The target is a WhiB family transcriptional regulator from Streptomyces.

Target sequence: MTATDLAPWPRLTGSEPCRAPDADPEDWTGTLKQRAKGKEECLANCPEATRKQCLAWALDHPTSAGSGIWAGTSYSDRRRLRELRAAATD

Starting minibinder sequence: NELLEEIEEEEIEEFLDQIKQWGGWIQFMKANGIESFEAVIDGRRETITIEDLREIRKLADKVSLRAIKINRAINKFMFKHMLRNPPQ

The predicted pose of the binder on its target:
């Protein structure tokens, strides 16, 4: 289901693991090995409501999301999710 | 080829998809008044400009380790930028 409006930027509170003062951005954007850590951090320590908003944004903004971990999802995860979404609306 | 042995095939596939999107990143940088960003590549600080991205993109019909590292650097820049400057 795709509305005419894209998902907005998630409402972040500052308690997210990617926003922690000691967070290393390469754990969300680096090599595949580094990104495994960012994925685990999102899934373990980011609130589910925040992750849902984050994922919706990342799916609607593929260029901005790039290869980064968003909501515990990888680039490949999001490509697959977009393909499933497109198939469901046809 | 020694370079490709150090990079997982999944990341090579990501890179090949993403290099097509560098035009979108360049457009984003221009729209936000960003002409360059700082990166550390192989332990050295580099300033990566929009023109550097265009030049590397023009050569990136072939995978290279440098292009992959620049792709990681721009993803890191975008991630930090979005978190610090949420679109409103």
């Amino acid at each position: 289901m795709t509305a005419t409006d894209l998902a907005p930027w998630p409402r972040l509170t500052g308690s997210e693991p990617c926003r922690a003062p000691d967070a290393d951005p390469e754990d969300w954007t680096g090599t595949l090995k580094q990104r495994a850590k960012g994925k685990e951090e999102c899934l373990a320590n980011c609130p589910e409501a925040t992750r849902k908003q984050c994922l919706a944004w990342a799916l609607d903004h593929p260029t901005s999301a790039g290869s980064g971990i968003w909501a515990g999802t990888s680039y490949s995860d999001r490509r697959r999710l977009r393909e499933l979404r497109a198939a469901a609306t046809d | 080829n020694e370079l490709l042995e150090e990079i997982e095939e999944e990341e090579i596939e990501e890179f090949l998809d993403q290099i097509k999107q560098w035009g979108g990143w360049i457009q984003f940088m221009k729209a936000n008044g960003i002409e360059s960003f700082e990166a550390v590549i192989d332990g050295r600080r580099e300033t990566i400009t929009i023109e550097d991205l265009r030049e590397i993109r023009k050569l990136a019909d072939k995978v290279s380790l440098r292009a992959i590292k620049i792709n990681r650097a721009i993803n890191k820049f975008m991630f930090k930028h979005m978190l610090r400057n949420p679109p409103q």

All structures and effects described here come from calculations on the interface, and none was measured by experiment.

Q: What does Gln21Phe, in the binder's first helix, do to the starting design?

A: Predicted binding is essentially unchanged. Gln21 hydrogen bonds to the target's Thr63, whereas the phenylalanine cannot form that bond and only grazes the residue. The hydrogen bond therefore seems dispensable, and the starting design remains the parent, the one on which new substitutions are made.

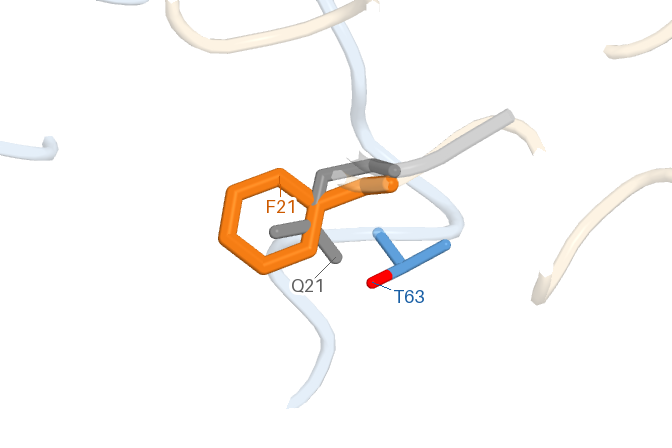
Gln21Phe beside target Thr63, with the old side chain in gray, the new one in orange and the target's residues in blue. Only one of the repeated predictions is pictured each time, with dashes for its possible hydrogen bonds; only those that persist from model to model count as bonds in the text.

Q: How does Phe79Leu, in the third helix, compare with the parent?

A: Predicted binding is reduced. The phenylalanine ring rests against Cys18, Trp28, Thr29 and Trp70 of the target, while leucine reaches only the last two. Binder Leu83 also loses touch with target Trp9 and Cys18. Despite small gains elsewhere, the smaller side chain probably underfills this largely nonpolar site, and Phe79 stays.

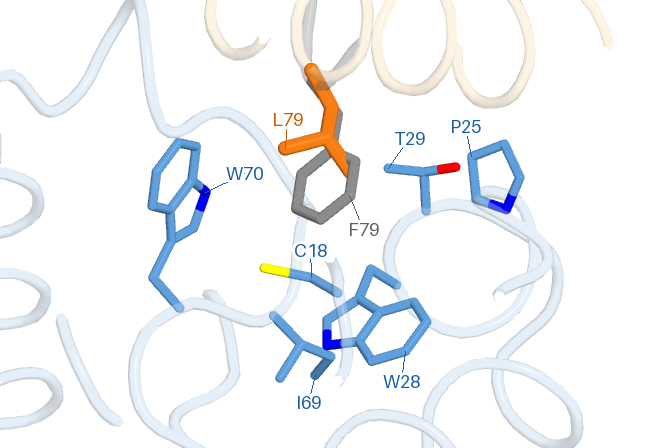
Phe79Leu among target Cys18, Pro25, Trp28, Thr29, Ile69 and Trp70.

Q: What happens with Glu10Lys + Glu11Ile, early in the first helix?

A: The pair is strongly disfavored by the calculation and is dropped. In the parent, both glutamates lie against the target's Leu32, and Glu10 hydrogen bonds to its Ser76. The variant cannot be placed reliably on the target. Removing two negative charges and adding a positive one near target Arg35 may be costly, but neither substitution can be singled out.

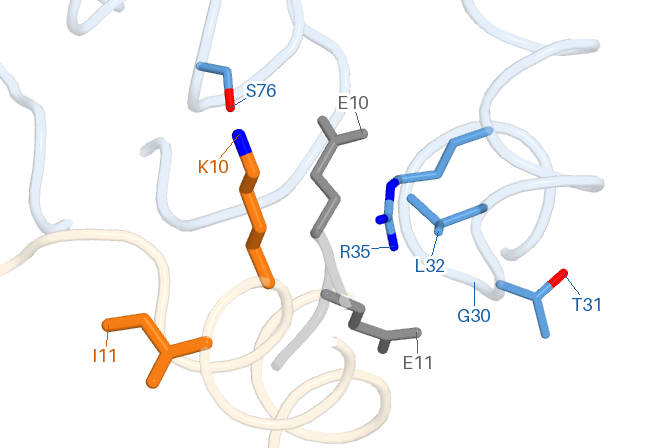
Glu10Lys + Glu11Ile with target Gly30, Thr31, Leu32, Arg35 and Ser76.

Q: And Glu11Tyr on its own?

A: It is predicted to diminish binding sharply, so Glu11 is retained. An aromatic ring might seem a good partner for the target's Leu32, yet no dependable binding arrangement emerges. The glutamate may supply more than packing, perhaps a charge that suits the nearby target Arg35.

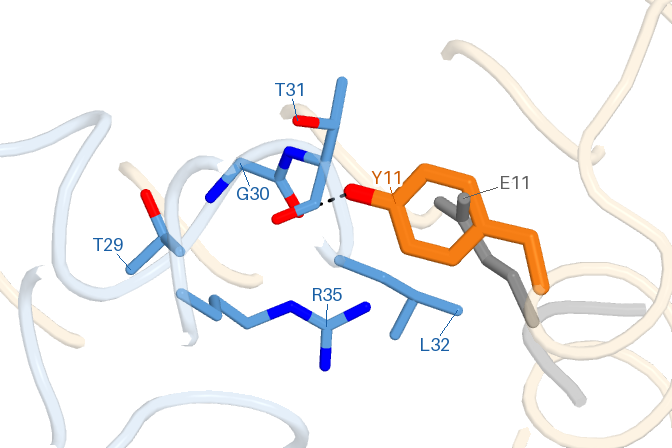
Glu11Tyr near target Thr29, Gly30, Thr31, Leu32 and Arg35.

Q: What about reversing the charge with Glu11Lys?

A: Predicted binding is greatly reduced, and the parent stands. Lysine has a long aliphatic stem that could in principle lie along target Leu32 as glutamate does, but the modelled complex is too uncertain to show this. Since a neutral and a positive replacement both fare poorly, the negative charge is plausibly what matters.

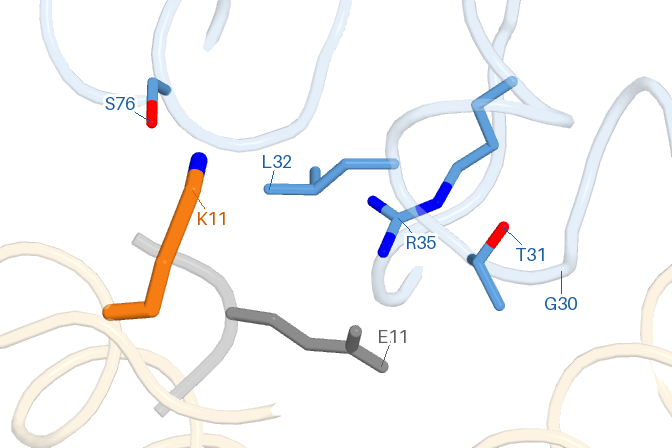
Glu11Lys, laid onto the parent's pose, with target Gly30, Thr31, Leu32, Arg35 and Ser76.

Q: How does Leu83Asp, in the third helix, fare?

A: The calculation heavily disfavors it, and it is set aside. Leucine nestles against the target's Trp9, Cys18 and Arg19; with aspartate, the binder has no trustworthy placement. A short, charged side chain is probably hard to bury beside tryptophan and cysteine, even with an arginine close by.

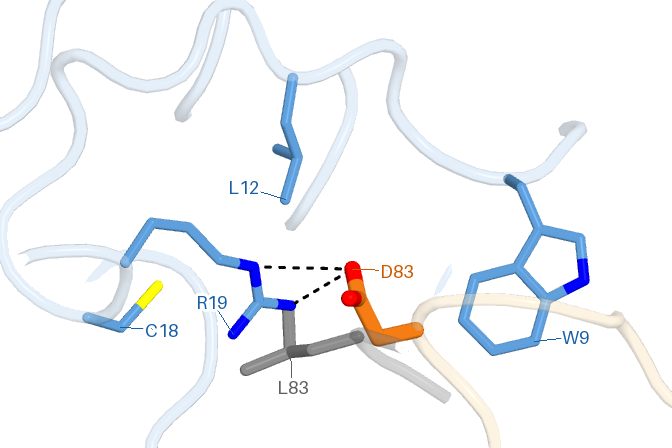
Leu83Asp beside target Trp9, Leu12, Cys18 and Arg19.

Q: What does Leu83Trp do at the same position?

A: Predicted binding is about the same. Tryptophan keeps the leucine's contacts with target Trp9, Cys18 and Arg19 and extends to Leu12 and Trp70. The site evidently has room for a large ring, but touching more of the target brings no clear advantage, so Leu83 remains.

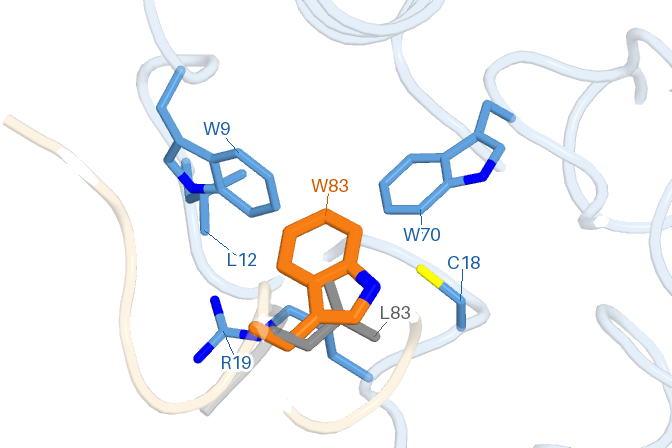
Leu83Trp among target Trp9, Leu12, Cys18, Arg19 and Trp70.

Q: What is the effect of Glu11Phe + Asp17Asn in the first helix?

A: Predicted binding is reduced, and neither substitution is kept. Besides the Glu11 contact with target Leu32, the parent has Asp17 hydrogen bonded to target Tyr75 and paired with Arg79. Neutral asparagine cannot form that salt bridge. The variant's position on the target is uncertain, and although the result fits a need for acidic residues here, the two effects cannot be separated.

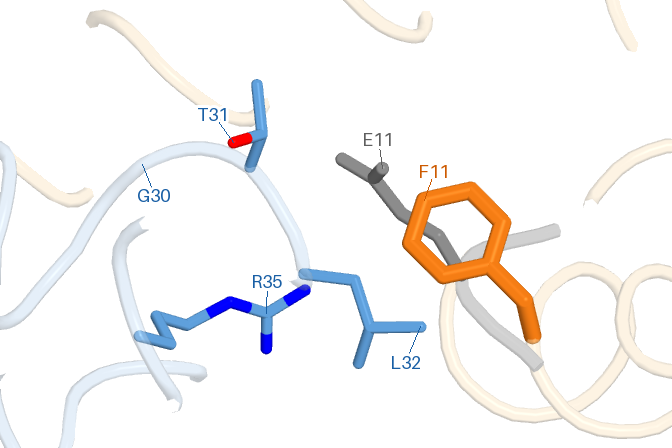
The Glu11Phe substitution with target Gly30, Thr31, Leu32 and Arg35.

Q: How does Gln21Tyr + Lys80Glu, spanning the first and third helices, compare?

A: This design is disfavored by the calculation and is not pursued. In the parent, Gln21 bonds to the target's Thr63 and Lys80 leans on its Pro25; the variant gives no reliable contacts to compare. A glutamate at 80 might be repelled by target Glu26, or the tyrosine might fit poorly, and this design cannot tell which.

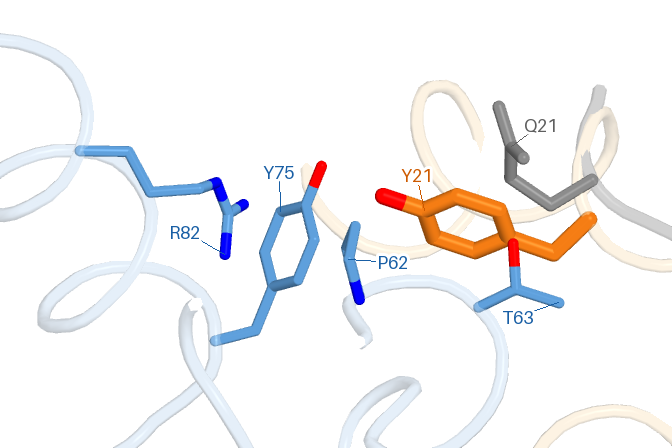
The Gln21Tyr substitution near target Pro62, Thr63, Tyr75 and Arg82.

Q: What follows from Glu10His alone?

A: Predicted binding is much reduced, so Glu10 stays. The glutamate touches target Leu32 and hydrogen bonds to Ser76, while the histidine design has no well-defined place on the target. As with the pair containing Glu10Lys, losing a flexible acidic side chain may be the cause.

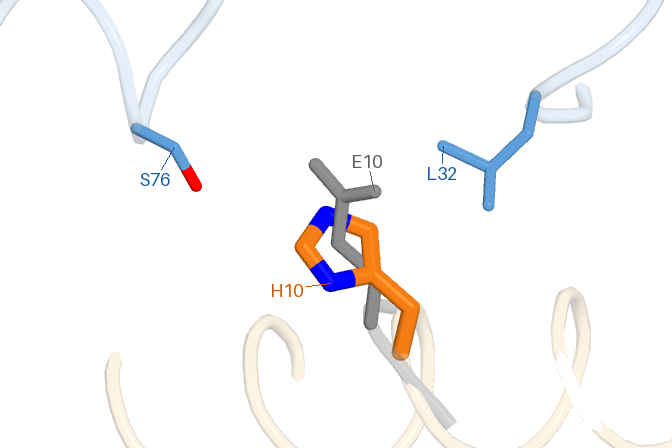
Glu10His beside target Leu32 and Ser76.

Q: How does Glu14Asp, which shortens a first-helix side chain by one carbon, fare?

A: It is predicted to diminish binding and is discarded. Glu14 forms a salt bridge with the target's Arg35 and lies against Tyr75. Aspartate keeps the Tyr75 contact but trades the salt bridge for a hydrogen bond to target Ser76, and binder Glu10 slips off target Leu32. The charge is the same, so reach appears to matter, though aspartate's weaker preference for helices may contribute.

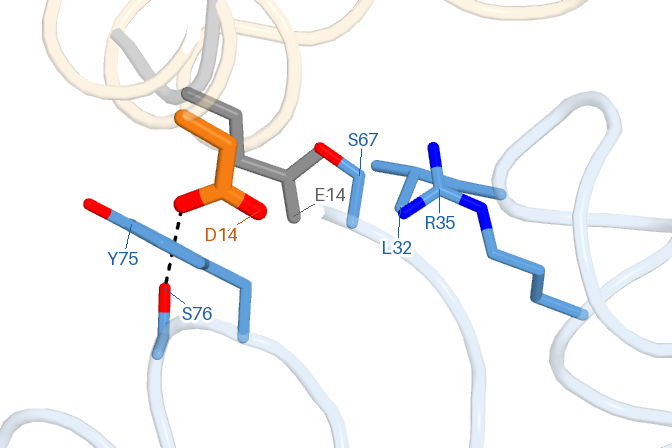
Glu14Asp with target Leu32, Arg35, Ser67, Tyr75 and Ser76.

Q: What does Trp25Gln, further along the first helix, do?

A: Predicted binding is improved, and this design becomes the parent. Tryptophan both presses on the target's Thr63 and hydrogen bonds to its backbone. Glutamine keeps the bond and gives up the packing. A slimmer polar side chain may satisfy that backbone more comfortably, although the contacts alone do not explain the gain.

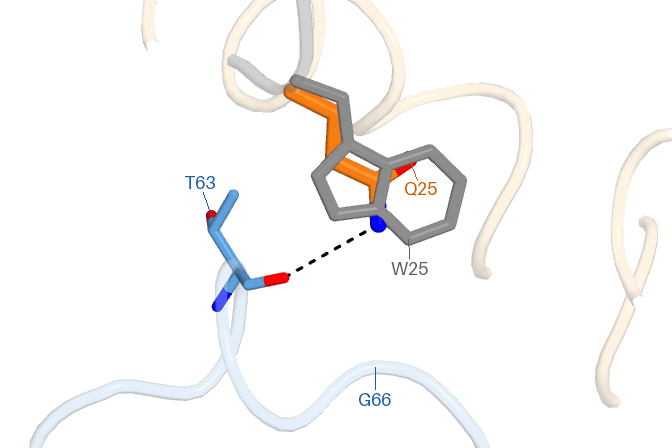
Trp25Gln beside target Thr63 and Gly66.

Q: With Gln25 in place, what comes of Gln18Thr + Gln21Phe in the same helix?

A: The pair is favored by the calculation and is carried forward. In the parent, Gln18 touches target Gly66 and hydrogen bonds to Ser67, while Gln21 no longer makes a consistent contact. Now Thr18 sits against target Ser67 and Tyr75, and Phe21 settles among Pro62, Thr63, Gly66 and Tyr75. Binder Asp17 regains its salt bridge to target Arg79, and Phe79 and Met82 add contacts, although Glu10 loses its bond to target Ser76.

Gln21Phe made no clear difference in the starting design, so its surroundings seem to count. Smaller neighbors at 18 and 25 may let the ring lie against the target, but the credit belongs to the combination.

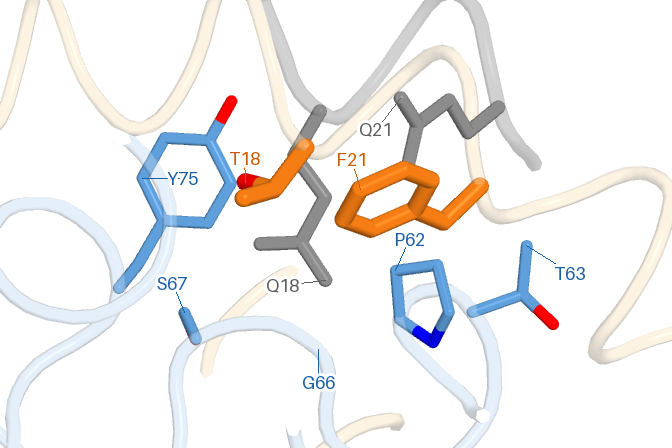
Gln18Thr + Gln21Phe among target Pro62, Thr63, Gly66, Ser67 and Tyr75.

Q: What is the effect of Ile56Val, in the binder's second helix?

A: It is predicted to boost binding, and Val56 joins the parent. Neither side chain makes a lasting contact with the target, so the interface offers no explanation. Removing one carbon could adjust how the binder's own helices fit together, but that is conjecture.

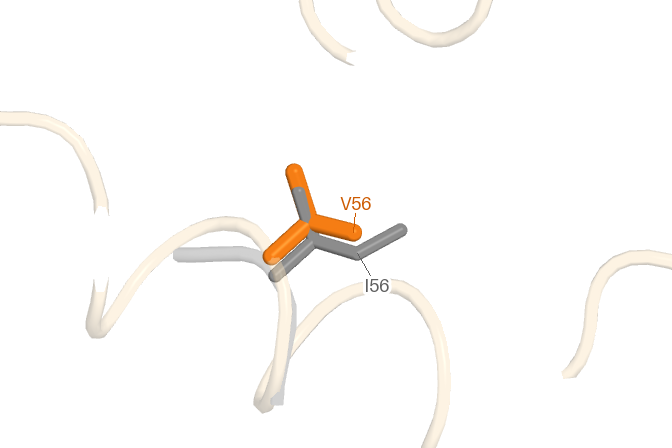
Ile56Val, with no target residue near enough to be drawn.

Q: What happens with Pro86Trp, in the loop after the third helix?

A: Predicted binding is sharply reduced, and Pro86 is kept. Either residue touches the target's Trp9, but in the variant binder Pro87 loses its own contact with Trp9 and Met82 leaves target Ser64. A new contact between binder Gln25 and target Thr63 does not compensate. Proline's rigid backbone probably holds this tail in a shape that tryptophan cannot maintain.

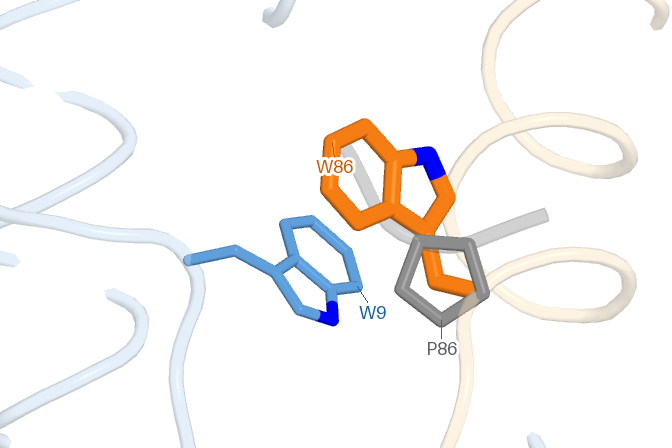
Pro86Trp beside target Trp9.

Q: How does Leu83Tyr compare with the current parent?

A: The calculation disfavors it, so Leu83 stays. Tyrosine retains the contacts with target Trp9, Cys18 and Arg19, adds Leu12 and Trp70, and hydrogen bonds to Arg19 through the backbone. Meanwhile, binder Met82 loses its contacts with target Ser64 and Trp70, so the ring may gain at its neighbor's expense. Bulk alone is a doubtful explanation, since tryptophan was tolerated in the earlier parent.

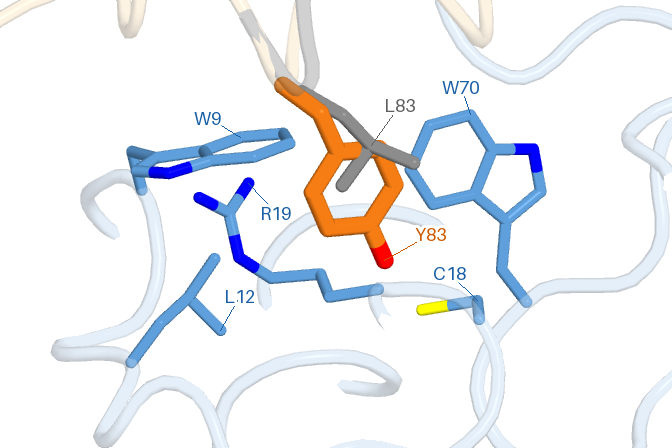
Leu83Tyr among target Trp9, Leu12, Cys18, Arg19 and Trp70.

The best design overall carries Gln18Thr + Gln21Phe + Trp25Gln + Ile56Val. Its predicted binding is greatly improved over the start, and its interface is modelled with confidence.

Final sequence: NELLEEIEEEEIEEFLDTIKFWGGQIQFMKANGIESFEAVIDGRRETITIEDLREVRKLADKVSLRAIKINRAINKFMFKHMLRNPPQ

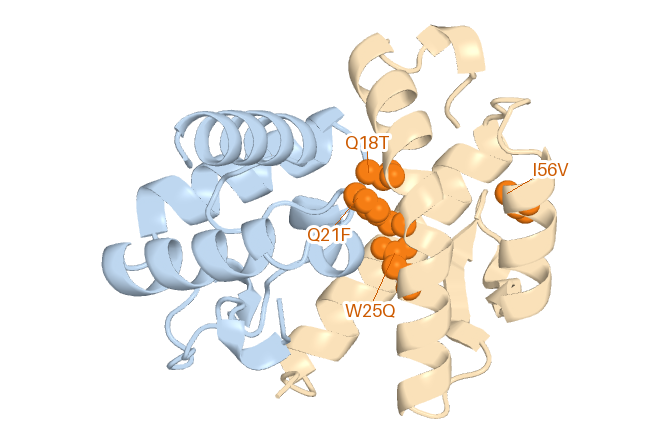
The whole final complex, with the target in pale blue, the binder in pale orange and the side chains that differ from the start as orange spheres.

On the binder's first helix, the predictions favor an acidic stretch. Glu10 and Glu11 lie against target Leu32, Glu11 and Glu14 both pair with target Arg35 in the final model, and Asp17 engages target Tyr75 and Arg79. Further along, they favor a compact Thr18 together with an aromatic Phe21 beside target Tyr75, and a polar Gln25 bonded to the backbone of target Thr63. Away from the interface, valine is preferred to isoleucine at 56.

On the third helix and tail, the predictions favor nonpolar packing: aromatic Phe79 against target Trp28 and Trp70, and Met82, Leu83, Pro86 and Pro87 around target Trp9. Binder Asn75 and Lys76 add polar links to target Ser67 and Glu26, although they, like Met82 and Pro87, were never varied. The calculations argue against removing the negative charge at 10 or 11, shortening Glu14, shrinking Phe79, placing aspartate or tyrosine at 83, and replacing Pro86 with tryptophan.